The target was a RanBP2-type domain-containing protein from Oleiagrimonas.

Target sequence: MTREPEIYCPACQWHPRGDSRWICARSKGGCGTRWNTFWTGGCCPGCGHHWETTQCLVCKKVSPHVDWYHFPPEEEAQREKAREVTA

Starting nanobody, numbered sequentially along the chain: QVQLQESGGGLVQPGGSLRLSCAASGSSSFSLNPGWYRQTPGNQRELVATIMFTGITLYADSLKGRFTISRENAENTVYLQMNSLKPEDTAIYYCKYTALDYLHRMPHYWGQGTQVTVSS

In silico complex, binder last:
């Protein structure tokens, strides 16, 4: 049974709210859509662009999107074991 | 490598219903938000519905109330129940699977697409 991750900024630990919105930035090839990026794992629902980084709306640091997902310690230990086997 | 198999598409009359299925097979990873997209000629793929691992669902505004996404975690399967179909729903429907793998990567997988045609 896989434990669910918690979502928060890896730099400042801010937890996004349900009404938080990010923009599919046109300057980076996006379409201007505003949405909560965690609804879709970073995929813009307007154009399908996959955003690999996410800027924190509080501390403004840009982090890899995957770094926002924090598994419980027991699950993270199991995931570390799996990395050793596949490496 | 995750492989996706869509099924359930076809030809249906306006007002009819279809149920799309997408089964994922391959190496296991944590599934973040499986979903459905659709595409018409000359246009980009657009979101139809997605369901987060938390259970939160997101639907395109134009589909309000007509489509329902659900998932069966034991079989790694996501479903799209499509009711009250209209000719404008005619499109190729793609299943999308987004994973968070053990190498701390977020790979995205697309199915091959299934045609849905709504015509009298």

All structures and binding outcomes described here came from computation, not experiment.

The first round introduced M52I in CDR2 and H104Y in CDR3, and the modelled interaction became much weaker. I52 still touched the target's W39 but lost methionine's contact with F38. H104 had rested against target V66 and hydrogen-bonded to D67, whereas the longer tyrosine turned toward F71 and bonded to E76. The parent sequence was retained.

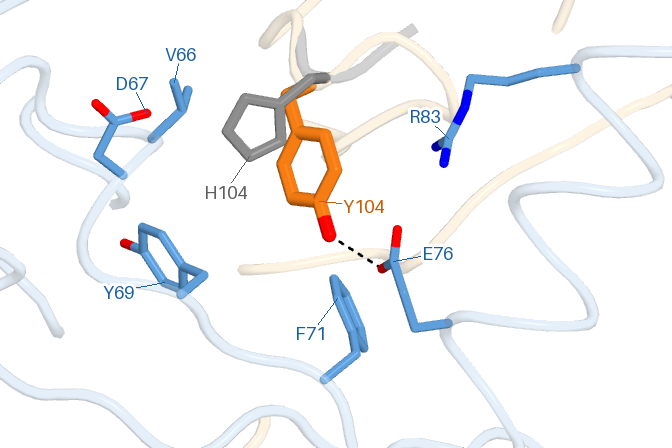
H104Y near target V66, D67, F71 and E76, with the old side chain gray, the new one orange and target residues blue. Each close-up shows one of several predicted models, with close polar atoms joined by dashes; the text goes by what most predictions agree on, which may be fewer bonds.

Round 2 paired H104Y with F30Y in CDR1 and came out far behind in the prediction. Y30 kept phenylalanine's contacts with target E4, P5 and F71 and added T2, while Y104 again abandoned V66 and D67 for F71 and E76. This repetition cast suspicion on Y104, although it had not been tested alone.

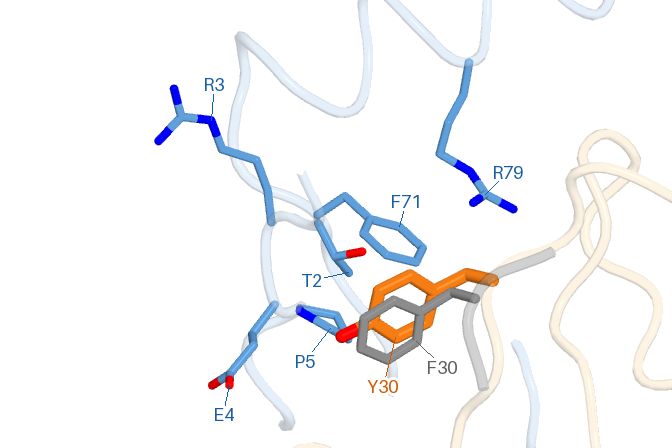
F30Y beside target T2, E4, P5 and F71.

L58V in CDR2 and M106L in CDR3 together gave a better predicted binder in round 3. Valine, though smaller, still reached target W39. L106 kept the contact with target V66 and exchanged G41 and H65 for Y69, so a branched, less flexible side chain may have suited this nonpolar patch. Both mutations entered the parent sequence, even though binder M52 lost touch with target F38.

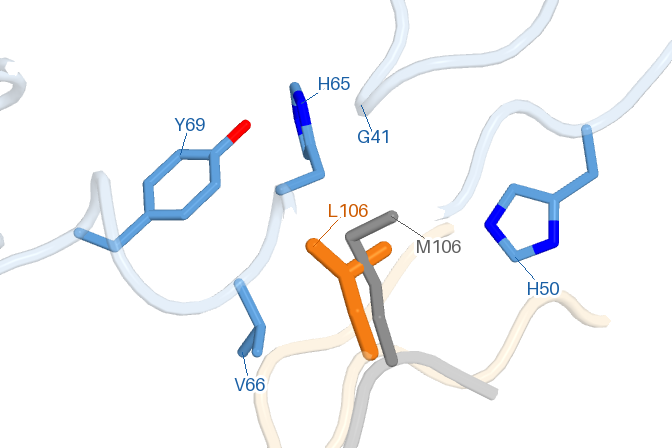
M106L among target G41, H65, V66 and Y69.

In round 4, the CDR3 mutations D101R and Y102W left the design far behind in the prediction. The original residues had hydrogen-bonded through their backbones to target R79 and R83, but the variant could not be placed reliably. Charge repulsion from these arginines or the bulk of tryptophan might have been responsible.

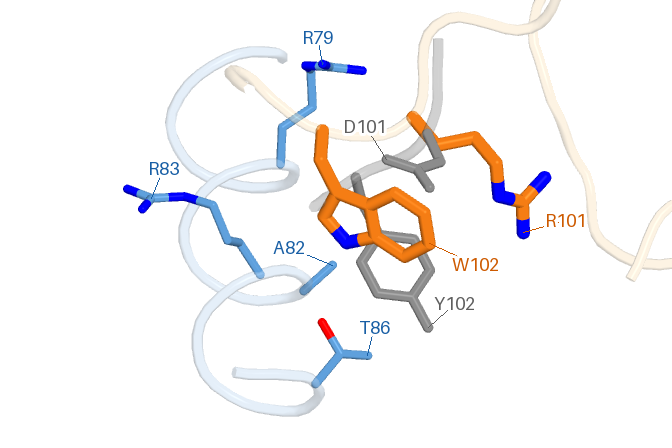
D101R and Y102W with target R79, A82 and R83.

Round 5 brought N33S in CDR1 and I56L in CDR2, and the modelled interaction strengthened. N33 had lain against target W39 and T40, whereas the small serine hydrogen-bonded to the backbone of T40 and G41. L56 only grazed target W39, where isoleucine had made no consistent contact. Serine's bonds were a plausible but unisolated source of the gain, and both mutations were carried forward.

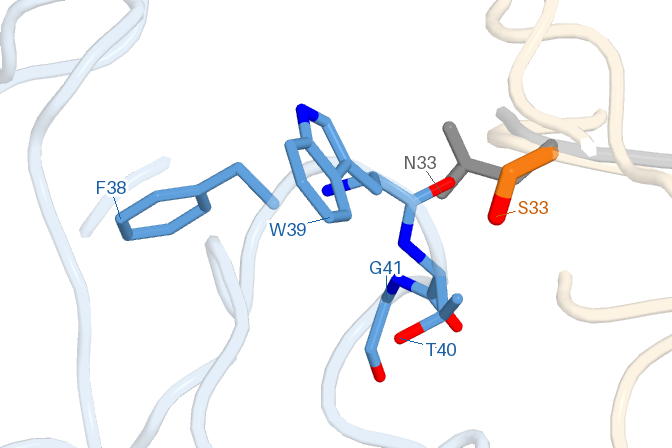
N33S beside target W39, T40 and G41.

With F53N and L56K, both in CDR2, round 6 produced a much poorer predicted binder. F53 had covered target E4, P5 and I7, and L56 had brushed W39. No dependable placement emerged for the variant, so the loss of a ring from a largely nonpolar surface was only a possible explanation.

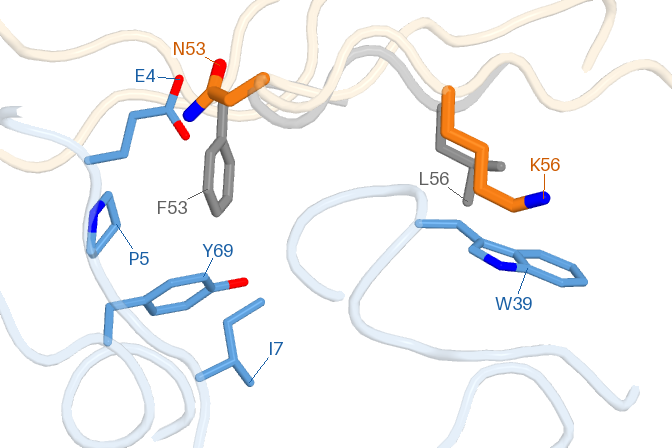
F53N and L56K, laid onto the earlier design's pose, near target E4, P5, I7 and W39.

Round 7 combined S33E with Y102W and fell far behind in the prediction. S33 had bonded to the target backbone at T40 and G41, and Y102 had lain along R79 and A82, but the variant's position was again uncertain. Tryptophan was common to this round and round 4, although a long, charged glutamate might also have fitted poorly in serine's place.

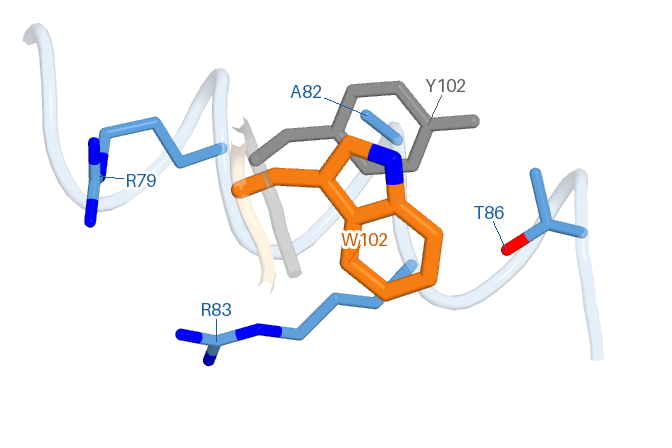
Y102W with target R79, A82 and R83.

S29G in CDR1 and L100I in CDR3 strengthened the modelled interaction in round 8. Neither residue at position 29 held a steady contact. I100 kept leucine's hydrophobic contacts with target V66, Y69 and F71 but lost its backbone bond to R79. Binder F53 gained target Y69, while S33 lost its bonds to T40 and G41, and H104 its bond to D67. The contacts did not readily explain the gain, and both mutations joined the parent sequence.

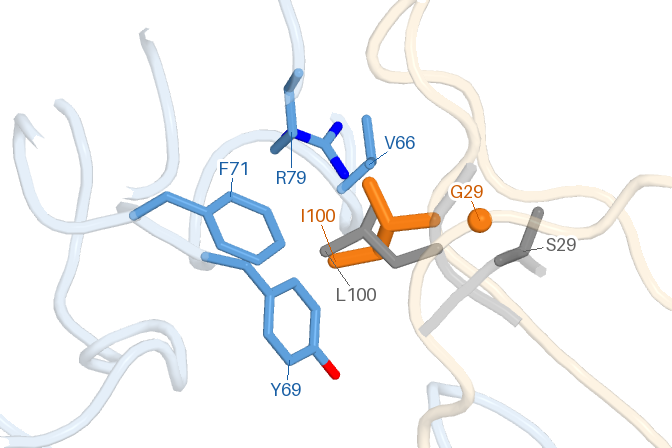
L100I and S29G, with target V66, Y69, F71 and R79.

In round 9, L56D and the CDR3 mutation T98I left predicted binding about the same. D56 gave up a glancing contact with target W39, and I98 settled against G41 where threonine had skimmed T40 and H50. Neither position appeared decisive, and the parent sequence stood.

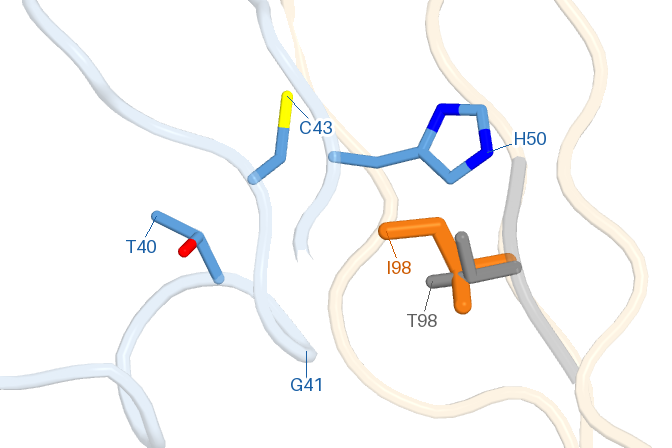
T98I near target T40, G41 and H50.

Round 10 tested S33D with H104Y, and the modelled interaction weakened greatly. Serine's hydrogen bond, by now to the backbone of target W39, gave way to an aspartate bond to G41. H104 had been touching target V66 and F71 and bonding to the V66 backbone, all of which tyrosine surrendered for E76. Binder Y102 also lost its bond to target R83.

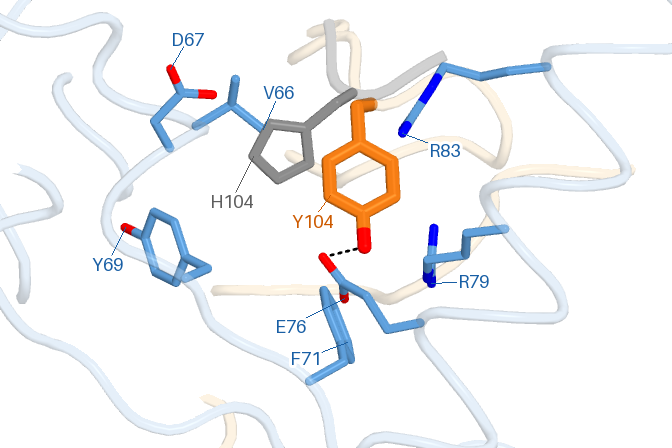
H104Y among target V66, F71, E76 and R83.

M52I and H104Y returned in round 11, on the updated parent sequence, and made a poorer predicted binder. I52 again missed target F38. Y104 kept touching target V66 and F71 but bonded to E76 instead of the V66 backbone, and binder L106 lost V66. Histidine's compact polar ring seemed to fit this site better.

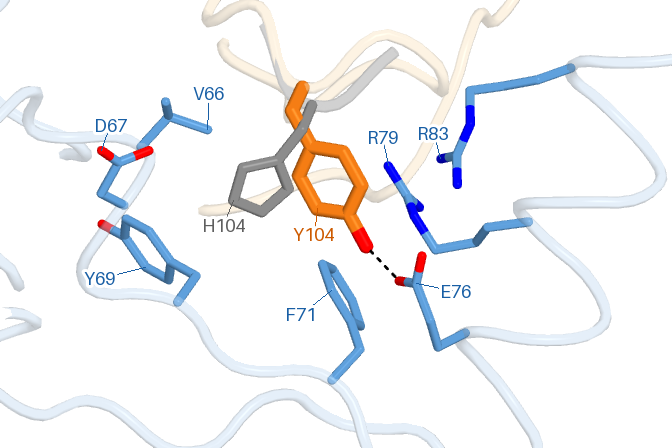
H104Y with target V66, F71 and E76.

Round 12 changed adjacent CDR3 residues, Y102S and L103R, with little effect on the prediction. Serine only brushed the target helix, where tyrosine had touched A82 and made a backbone bond to R83. R103 kept leucine's contact with R83 and added a hydrogen bond to target T86. Either the tyrosine mattered little or the new bond compensated, and neither mutation was kept.

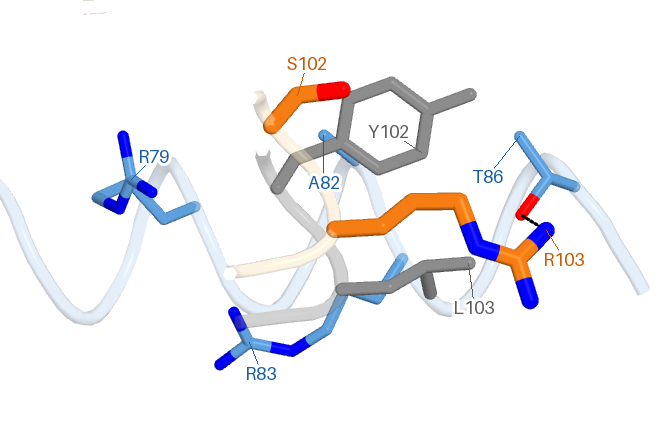
Y102S and L103R beside target R79, A82, R83 and T86.

F30L and Y102Q came out roughly level with the parent sequence in the prediction for round 13 and were not adopted. L30 retained target P5 and F71 but lost E4, and Q102 made only light contact with R79, A82 and R83. Binder H104 gained a bond to target R79. Neither aromatic ring appeared essential.

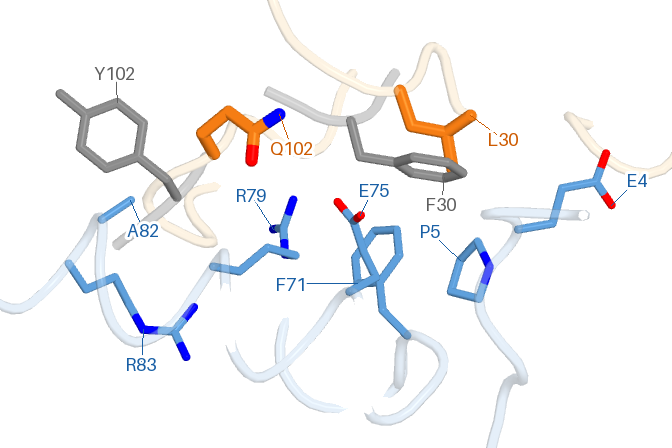
F30L and Y102Q with target E4, P5, F71, R79, A82 and R83.

In round 14, S33D and Y102K weakened the modelled interaction. D33 bonded to the target backbone at T40 and G41 rather than W39, and K102 scarcely met the helix that tyrosine had contacted. Binder R45 lost its backbone bond to target G48. Burying an acid, or placing lysine near target R79 and R83, could have outweighed the new bonds.

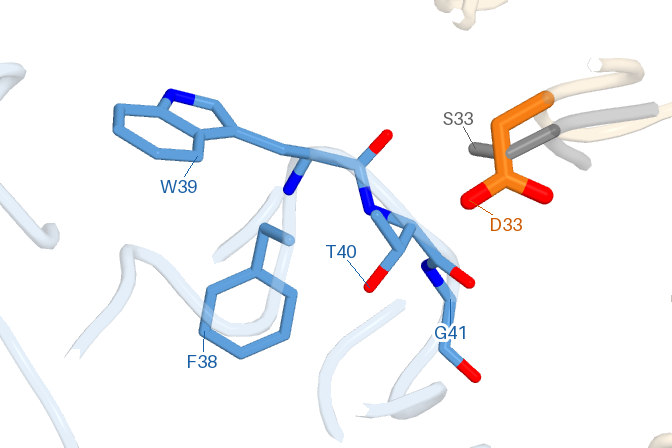
S33D beside target W39, T40 and G41.

The CDR3 pair I100T and H108F gave a far poorer predicted binder in round 15. F108 touched target H50 just as histidine had. T100 gained a hydrogen bond to target R79 but lost Y69, while binder H104 let go of V66 and S33 lost its bond to W39. A smaller, polar residue probably served the hydrophobic patch less well than isoleucine.

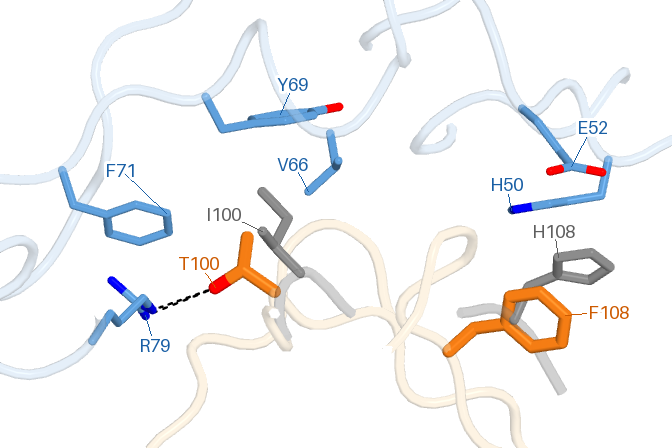
I100T and H108F with target H50, V66, Y69, F71 and R79.

Round 16 introduced T98Y and L106T, which came out behind in the prediction. Unlike the loosely engaged threonine, Y98 reached target G41, H50 and H65 and bonded to the G41 backbone. T106, however, kept V66 while losing leucine's contacts with H50 and H65. The tyrosine's additions may not have repaid the loss of a larger hydrophobic residue at 106.

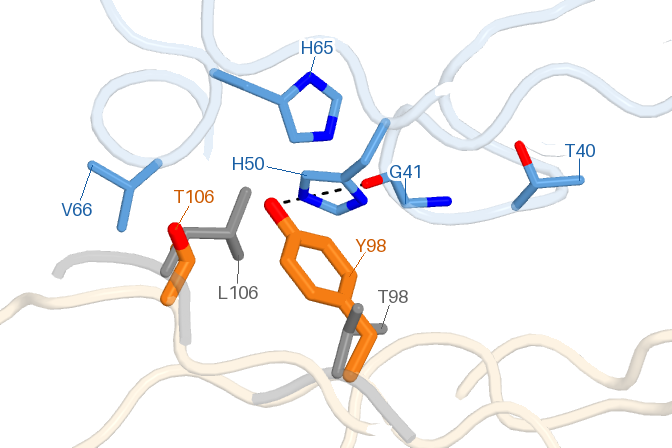
T98Y and L106T among target G41, H50, H65 and V66.

The modelled interaction became much weaker in round 17, with L32Y in CDR1 and M52V. Y32 touched target Y69 as leucine had, while V52, like isoleucine earlier, reached W39 but not F38. Binder F30, S33 and R45 also lost contacts. Crowding by tyrosine or a poor fit of the β-branched valine could have disturbed them.

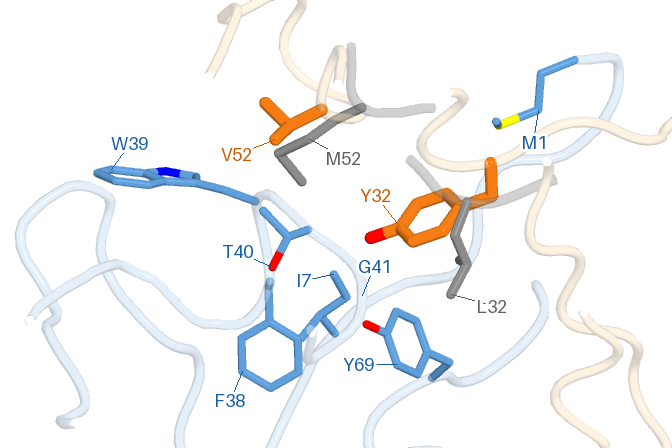
M52V and L32Y near target F38, W39 and Y69.

In round 18, S33N and L103W left predicted binding essentially unchanged and were set aside. Asparagine touched target W39 and T40 without serine's hydrogen bond, and W103 extended leucine's contact with R83 to T86. Unless tryptophan masked a loss, serine's bond mattered less than round 5 had suggested.

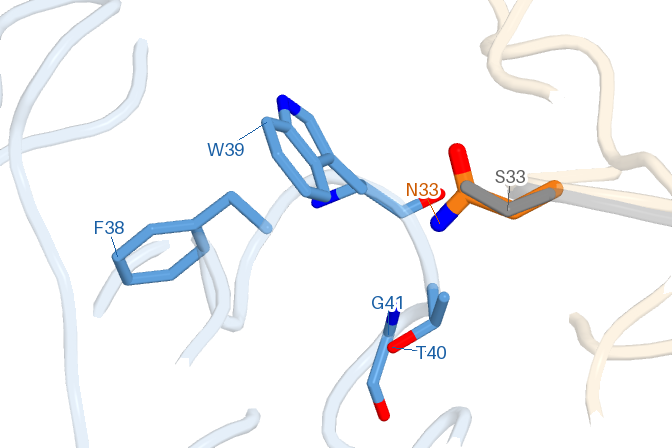
S33N beside target W39 and T40.

F53W and I100E, in round 19, came out far behind in the prediction. W53 kept target E4, I7 and Y69 but lost P5, and E100 retained F71 while losing V66 and Y69. The nanobody shifted, breaking the backbone bonds from its framework residue R45 to target C47 and G48. A charge in the hydrophobic patch was a likely cause, though the larger ring may have contributed.

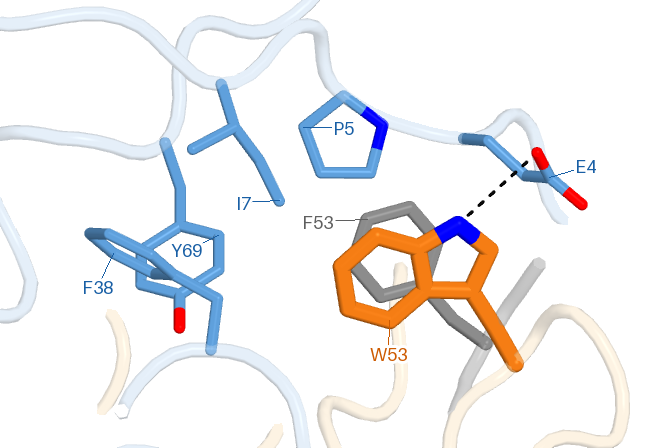
F53W with target E4, P5, I7 and Y69.

The best design was therefore that of round 8, a far better predicted binder than the starting nanobody, carrying S29G, N33S, I56L, L58V, L100I and M106L.

Final sequence: QVQLQESGGGLVQPGGSLRLSCAASGSSGFSLSPGWYRQTPGNQRELVATIMFTGLTVYADSLKGRFTISRENAENTVYLQMNSLKPEDTAIYYCKYTAIDYLHRLPHYWGQGTQVTVSS

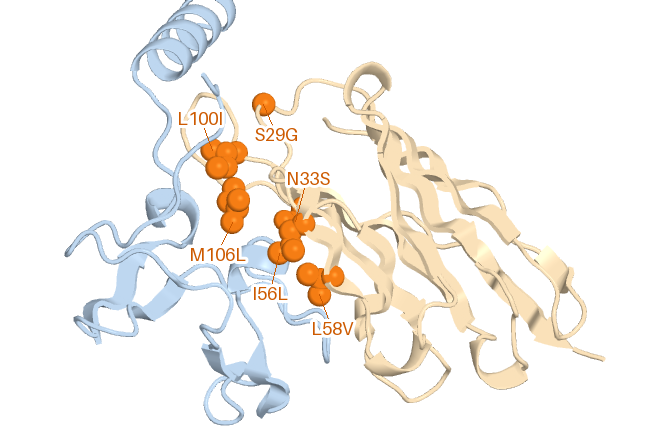
The final complex, with the target pale blue, the binder pale orange and side chains differing from the start as orange spheres.

Although mutations were always paired, the predictions favored a consistent pattern. Target V66, Y69 and F71 were best served by aliphatic residues at binder positions 100 and 106, with histidine at 104 and leucine at 32. Around target F38, W39 and T40, they favored methionine at 52, valine at 58 and a small, neutral polar residue at 33. Phenylalanine at 53 and phenylalanine or leucine at 30 covered the surface near target P5, while the framework's R45 and L47 made backbone bonds to the target loop spanning P45 to G48. Positions 102 and 103, facing the target helix around R83, were more tolerant. The predictions argued against designs with tyrosine at 104, tryptophan at 102, acids at 33, β-branched residues at 52, polar residues at 100 or 106, or a replacement for F53.